# Side-chain substitutions in a nanobody against a DUF4177 protein

The target is a DUF4177 domain-containing protein from Bacillaceae.

Target sequence: METKLYYDYCVHKIKGSLDDKGPLAELEKNLKLQGEDGYRLINAIPQVYEGSTESTILIFELEYEDKA

Starting nanobody, numbered sequentially like the target: DVQLVESGGGLVQAGGSLRLSCAASGFTFGDYAMVWGRQAPGKGREWVSGINSDGRRVAYASSVKGRFTISRDNAKNTLYLQMNNLKPEDTALYYCVKRTNYYDEDLAGYQTFKYWGQGTQVTVSS

Computed backbone of the complex, before any changes:
């Protein structure tokens, strides 16, 4: 019996530079909240303006199967 | 107000079964994927199972796959978890979760990422 896989994505934007304590704490908090729900981080995309990171976009995924 | 109220927990012998319910209100239930999580005493929160908005797609933690079945009835605004072949390590507070799939920190004053209920206790004796 073949099981097809589907993916749900969650996008979360962290404001500020990750080398600052505030945004780094928000990253850690977000990773914990997502992992508790079965979502894994698959990409982190810094948004850079004039040489400085303004925000970071985190992309998470959860893998589903068809209900039998 | 978003409300999630879990029920159906209790004390059960190992090998037994329980069916949990999560009654949802304050939002359009059928528009959202839902999650069951659990927290054993003295431990962190652990993902159990997820289901997409129309109920056709499901996911399970490896520790419960084959024993637990997630389902939903969108006409009744209710999420379910059928738990079979229960083991002592399944002892935990079980809670349902509503979450958004897009969260911008600039909107934190207007948006909540996750809601969860108070939970329902499941205790499995050996």
């Amino acid at each position: 019996m073949e099981t097809k896989l589907y993916y749900d994505y969650c996008v979360h934007k962290i404001k500020g530079s990750l080398d600052d304590k505030g945004p780094l704490a928000e990253l850690e908090k977000n990773l914990k909240l997502q992992g508790e729900d079965g979502y894994r981080l698959i990409n982190a995309i810094p948004q850079v303006y004039e040489g400085s990171t303004e925000s970071t976009i985190l992309i998470f995924e959860l893998e589903y199967e068809d209900k039998a | 107000d978003v409300q999630l109220v879990e029920s159906g927990g209790g004390l059960v012998q190992a090998g037994g079964s329980l069916r949990l319910s999560c009654a949802a209100s304050g939002f359009t239930f059928g528009d959202y994927a839902m999650v069951w999580g659990r927290q054993a005493p003295g431990k962190g929160r652990e993902w159990v199972s997820g289901i997409n908005s129309d109920g056709r797609r499901v996911a399970y933690a490896s520790s419960v796959k084959g024993r637990f079945t997630i389902s939903r009835d969108n006409a009744k605004n209710t999420l379910y978890l059928q738990m079979n072949n229960l083991k002592p390590e399944d002892t935990a507070l079980y809670y349902c979760v509503k979450r958004t799939n897009y969260y911008d920190e600039d909107l934190a004053g207007y948006q909540t990422f996750k809601y969860w209920g108070q939970g329902t206790q499941v205790t499995v004796s050996s």

All structures and outcomes here are computed, and none has been confirmed by experiment.

1. Asn52Asp/Arg99Met is predicted to weaken binding greatly. In the parent, CDR2 residue Asn52 rests against target Tyr64, while CDR3 residue Arg99 forms a salt bridge with target Asp37 and hydrogen bonds to Gln34 and Tyr39. Methionine cannot replace these polar interactions, but the candidate has no reliable pose, and neither substitution can be singled out.

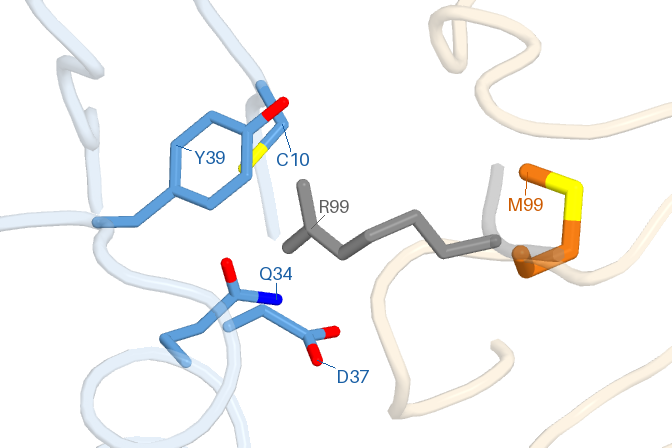
Arg99Met near target Gln34, Asp37 and Tyr39, with the old side chain gray, the new one orange and target residues blue. Throughout, dashed lines are the polar contacts of just the one model drawn; the text goes by what most predictions agree on, which may be fewer bonds.

2. Val58Ile in CDR2 destabilizes the modelled complex. Either side chain lies against target Lys67, the backbone hydrogen bond to target Glu65 persists, and binder Arg57 even gains a salt bridge with target Asp66. The contacts do not explain the loss.

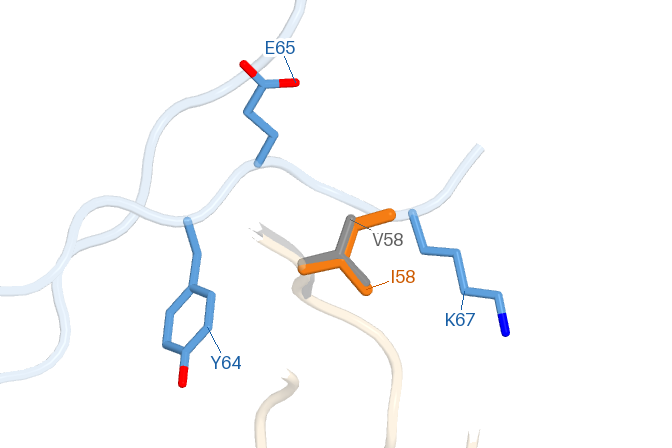
Val58Ile beside target Tyr64, Glu65 and Lys67.

3. The predicted affinity of Ala59Leu/Arg99Phe comes out far behind the parent's, and no dependable pose emerges. Leucine adds bulk where CDR2 meets target Tyr64, and phenylalanine removes the charge that pairs with target Asp37. Either could be responsible, although the loss of Arg99 is shared with candidate 1.

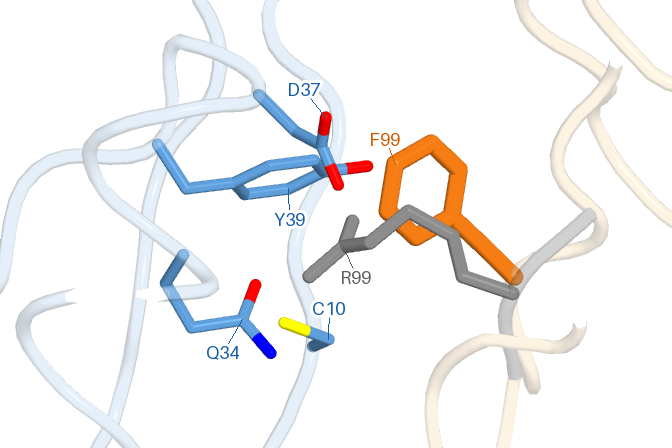
Arg99Phe with target Cys10, Gln34, Asp37 and Tyr39.

4. Arg57Val/Glu105Tyr is a large setback for predicted binding. The parent's Arg57 lies against target Tyr6 and Tyr64, which a short valine may fail to reach. Glu105, in CDR3, hydrogen bonds to the backbone of target Lys13 and Lys15 but sits near the like charge of Glu26. Tyrosine would remove that repulsion, yet without a credible pose the effects cannot be separated.

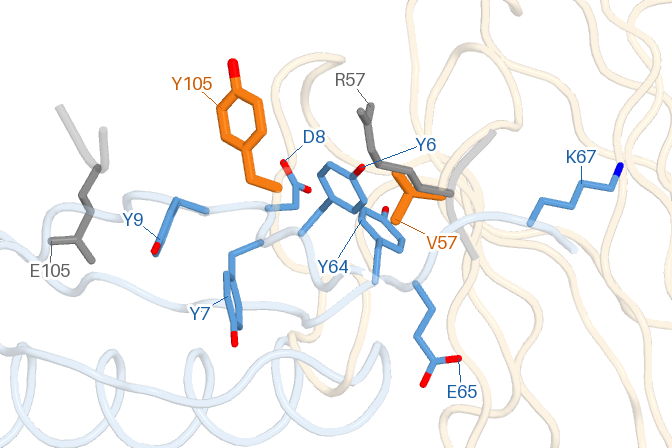
Arg57Val/Glu105Tyr laid onto the parent's pose, with target residues including Tyr6, Tyr64 and Glu65.

5. With Asp104Asn, computed affinity is about the same as the parent's. Aspartate leans on target Lys13, whereas asparagine only grazes it. Nearby, binder Tyr103 and Glu105 lose hydrogen bonds and Asp106 loses its salt bridge to target Lys15, while framework Trp47 gains contact with target Glu36. This stretch of CDR3 may contribute less than its contacts suggest.

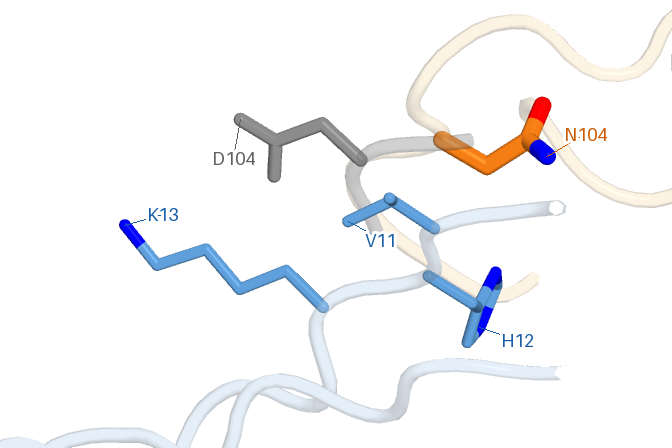
Asp104Asn beside target Val11, His12 and Lys13.

6. Under Asn52Glu/Tyr103Phe, predicted affinity falls sharply and the binder cannot be placed reliably. Glutamate brings length and charge next to target Tyr64. Tyr103 touches target His12 and pairs through its backbone with Val11 and Lys13, which phenylalanine could in principle also do. Suspicion therefore leans toward position 52, but neither change is tested alone.

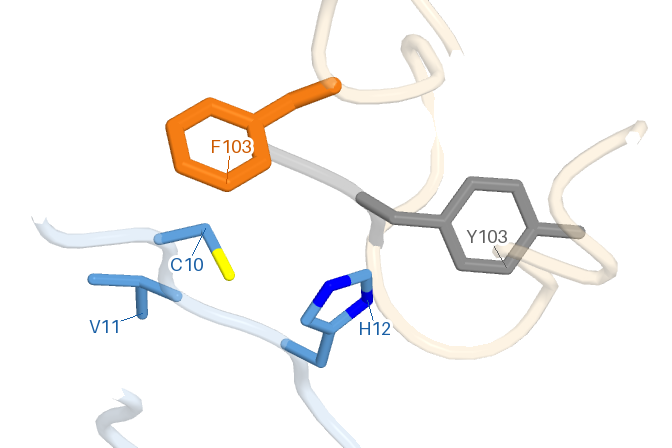
Tyr103Phe with target Cys10, Val11 and His12.

7. Gly50Val/Asp106Gln is predicted to strengthen binding, and this candidate becomes the parent. In CDR2, Gly50 scarcely reaches target Tyr64, whereas valine fits against both Leu62 and Tyr64. Gln106 gives up the aspartate's salt bridges to target Lys13 and Lys15 and makes no lasting contact. Binder Asn101 gains contact with target Cys10, while Trp47 loses target Leu62 and Ala59 loses Tyr64. Filling a hydrophobic gap is a plausible source of the gain, though the credit belongs to the pair.

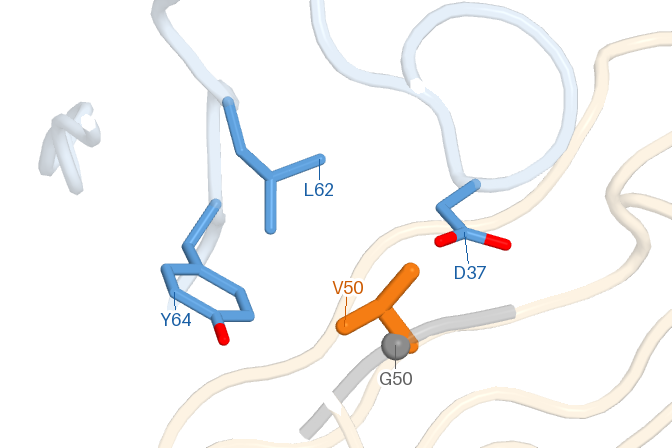
Gly50Val with target Asp37, Leu62 and Tyr64.

8. Asn101Asp/Leu107Ser in CDR3 makes the modelled complex less stable. Asn101 touches target Cys10 and hydrogen bonds to the Val11 backbone, but aspartate merely brushes His12, perhaps because it lacks the amide hydrogen donor. Position 107 stays at the fringe of target Lys13 and Lys15. Binder Tyr110 and Gln111, which engage the same target strand in this parent, also lose contacts, suggesting that the pair disturbs the loop.

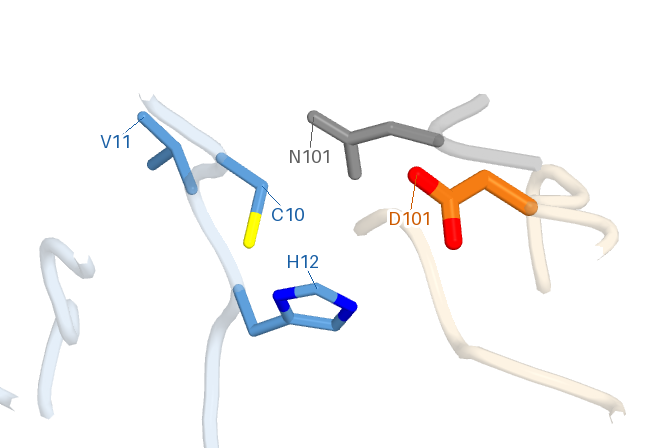
Asn101Asp beside target Cys10, Val11 and His12.

9. In predicted affinity, Thr112Tyr comes out ahead of the parent and is carried forward. This CDR3 threonine contacts target Gln34 and hydrogen bonds to it and to His12. Tyrosine keeps the backbone bond to His12, spreads across Cys10, His12, Leu33 and Gln34, and trades the Gln34 hydrogen bond for one to Asp37. Binder Arg99 also gains a bond to target Tyr39. A ring with a polar tip seems well suited to this site between the target's strand and helix.

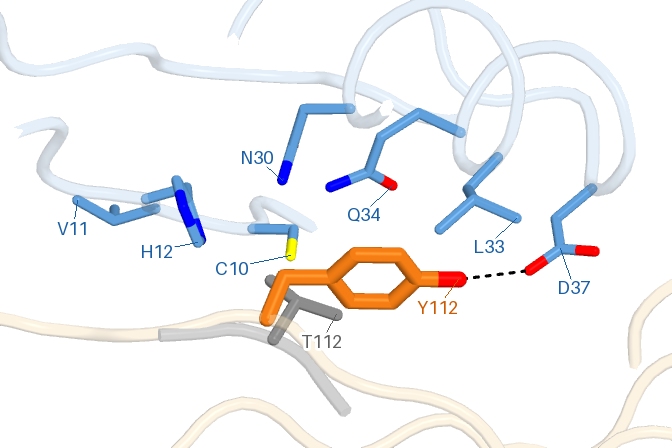
Thr112Tyr among target Cys10, His12, Leu33, Gln34 and Asp37.

10. Arg99His is a major setback for computed binding. Histidine still touches target Asp37 and Tyr39 and hydrogen bonds to Gln34, but the salt bridge to Asp37 and the bond to Tyr39 disappear. Shorter and mostly uncharged, it apparently cannot replace arginine's reach and positive charge.

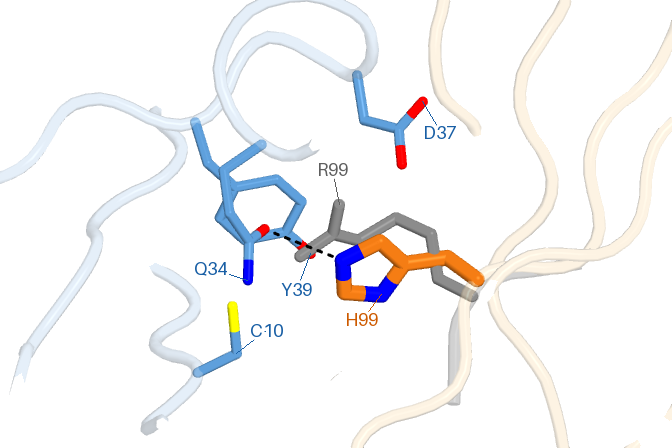
Arg99His with target Gln34, Asp37 and Tyr39.

11. Arg99Trp leaves predicted binding much weaker than the parent's, with no trustworthy pose. Tryptophan offers a broad surface but no charge for target Asp37. Together with the histidine result, this suggests that ring packing cannot stand in for arginine's polar network.

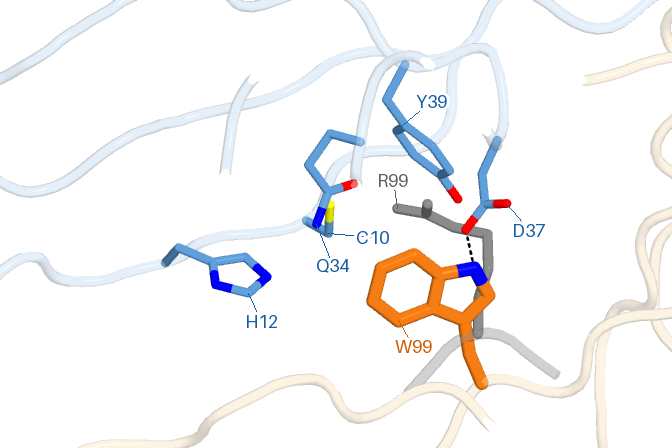
Arg99Trp near target His12, Gln34, Asp37 and Tyr39.

12. With Val58Leu, modelled affinity holds roughly steady, and the parent is retained. Leucine keeps the backbone bond to target Glu65 and the contact with Lys67. Since isoleucine does the same and fares worse in an earlier parent, these contacts do not distinguish the side chains, and extra size shows no benefit.

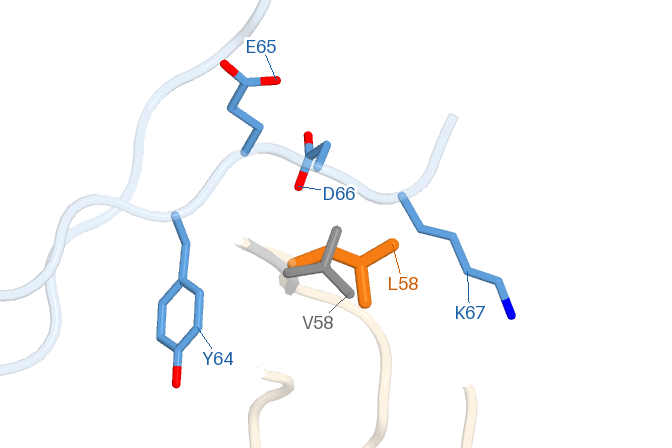
Val58Leu beside target Glu65, Asp66 and Lys67.

13. Val58Ile/Tyr112Asp is predicted to weaken binding severely. Position 58 keeps its contacts, but Asp112 has no persistent partner, and CDR3 shifts so that binder Tyr102 and Tyr103 meet target Val11. Aspartate lacks the ring that covers target Cys10 and Leu33 and may be repelled by Asp37. Val58Ile is unfavorable alone in candidate 2, however, so both substitutions may contribute.

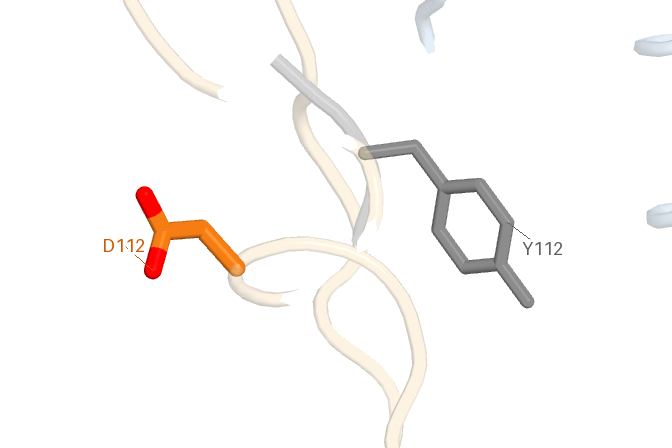
Tyr112Asp with the parent laid onto the new pose and no target residue near enough to draw.

14. Ala59Tyr/Tyr112Leu strongly destabilizes the modelled complex, leaving its pose uncertain. Ala59 sits against target Leu62 in this parent, where a tyrosine may not fit. Leucine at 112 remains hydrophobic but has no hydroxyl to offer target Asp37. Either change could account for the result.

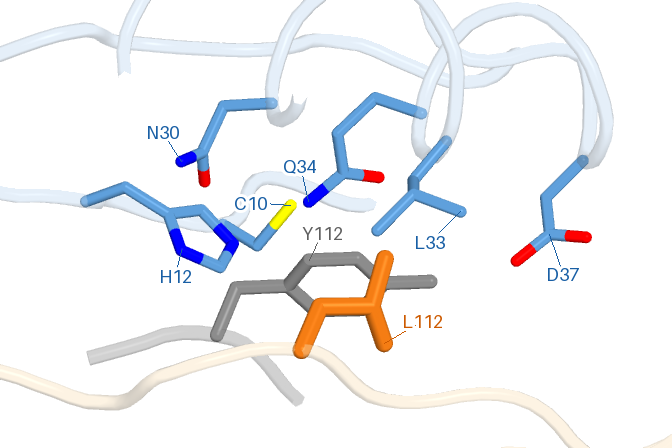
Tyr112Leu among target Cys10, His12, Leu33, Gln34 and Asp37.

15. Leu107Phe comes out about even in predicted affinity and is not carried forward. Leucine hardly meets target Lys13 and Lys15, while phenylalanine lies against both and makes a backbone hydrogen bond to Lys15. Binder Gln111 loses contact with target His12, however, and Tyr112 with Leu33, so gains and losses may cancel.

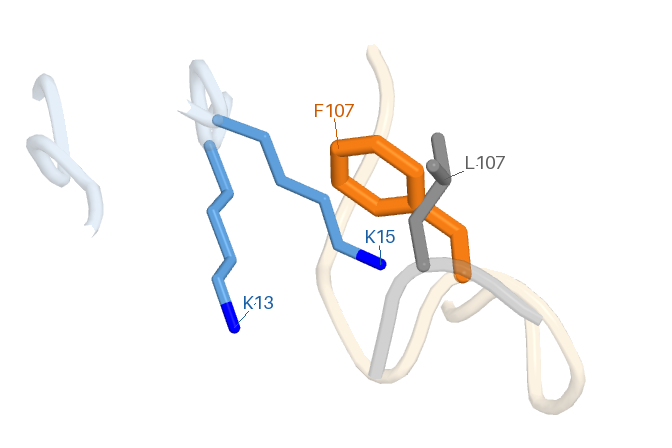
Leu107Phe beside target Lys13 and Lys15.

16. Tyr110Glu in CDR3 is a large setback for predicted binding. Tyrosine rests on target Val11 and pairs through its backbone with Lys13, whereas glutamate holds no stable contact. Binder Asn101 also loses target Cys10 and Val11, and Arg99 its bond to Tyr39. The ring probably helps seat the loop on the strand, a role for which a charged, flexible side chain is poorly suited.

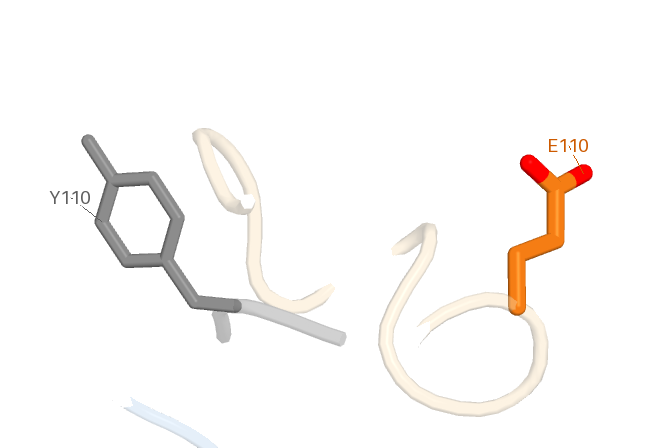
Tyr110Glu with the parent laid onto the new pose and no target residue within drawing range.

17. Val97Asn/Leu107Arg lowers computed affinity far below the parent's. At the base of CDR3, asparagine turns a glancing contact with target Asp37 into a hydrogen bond, while Arg107 only skims target Lys13, Lys15 and Glu26. Binder Asn101 and Tyr110 lose their hydrogen bonds to the target strand. Charge repulsion from the lysines or a disturbed loop base could be responsible.

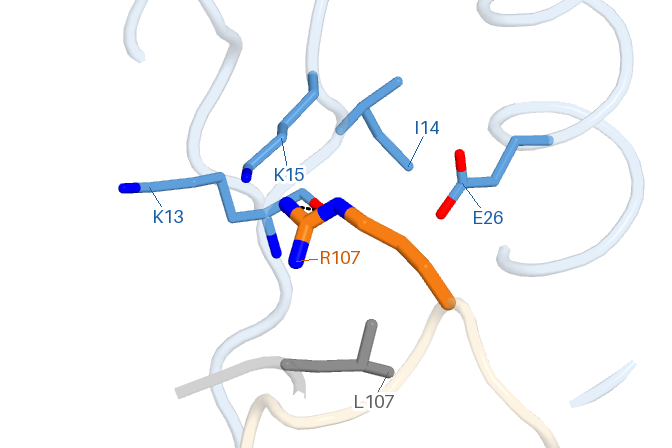
Leu107Arg with the parent laid onto the new pose, near target Lys13, Lys15 and Glu26.

The best design overall is candidate 9, which carries Gly50Val/Asp106Gln/Thr112Tyr. It is predicted to bind far better than the starting nanobody, and its interface is modelled with confidence.

Final sequence: DVQLVESGGGLVQAGGSLRLSCAASGFTFGDYAMVWGRQAPGKGREWVSVINSDGRRVAYASSVKGRFTISRDNAKNTLYLQMNNLKPEDTALYYCVKRTNYYDEQLAGYQYFKYWGQGTQVTVSS

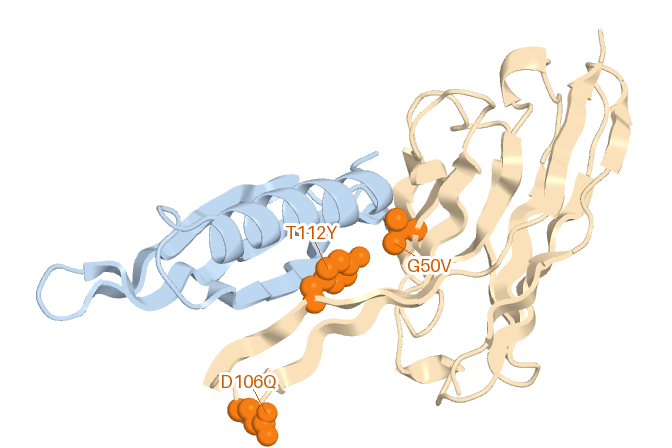
The final complex, with the target pale blue, the binder pale orange and the side chains that differ from the start as orange spheres.

The predictions favor a binder that meets the acidic end of the target's helix with positive charge. Arginine at binder position 99 serves target Asp37, Gln34 and Tyr39, and every candidate that replaces it fares far worse. Binder Arg45 and Lys114 add salt bridges to this acidic patch, and Trp47 bonds to the backbone of target Glu36, although these positions are untested.

Along target Cys10 to Lys13, the predictions favor aromatic residues and backbone pairing: Tyr112 bridging strand and helix, Tyr110 on target Val11, and a neutral amide at 101. Against target Leu62 and Tyr64, they favor a compact hydrophobic side chain such as Val50, seen here only together with Gln106. Position 58 accepts valine or leucine, while Asn at 104 and Phe at 107 make little difference.

The substitutions to avoid are those that remove Arg99, put an acid at 110 or place isoleucine at 58. On the weaker evidence of paired changes, the predictions also disfavor acids at 52, 101 and 112 and bulky residues at 59.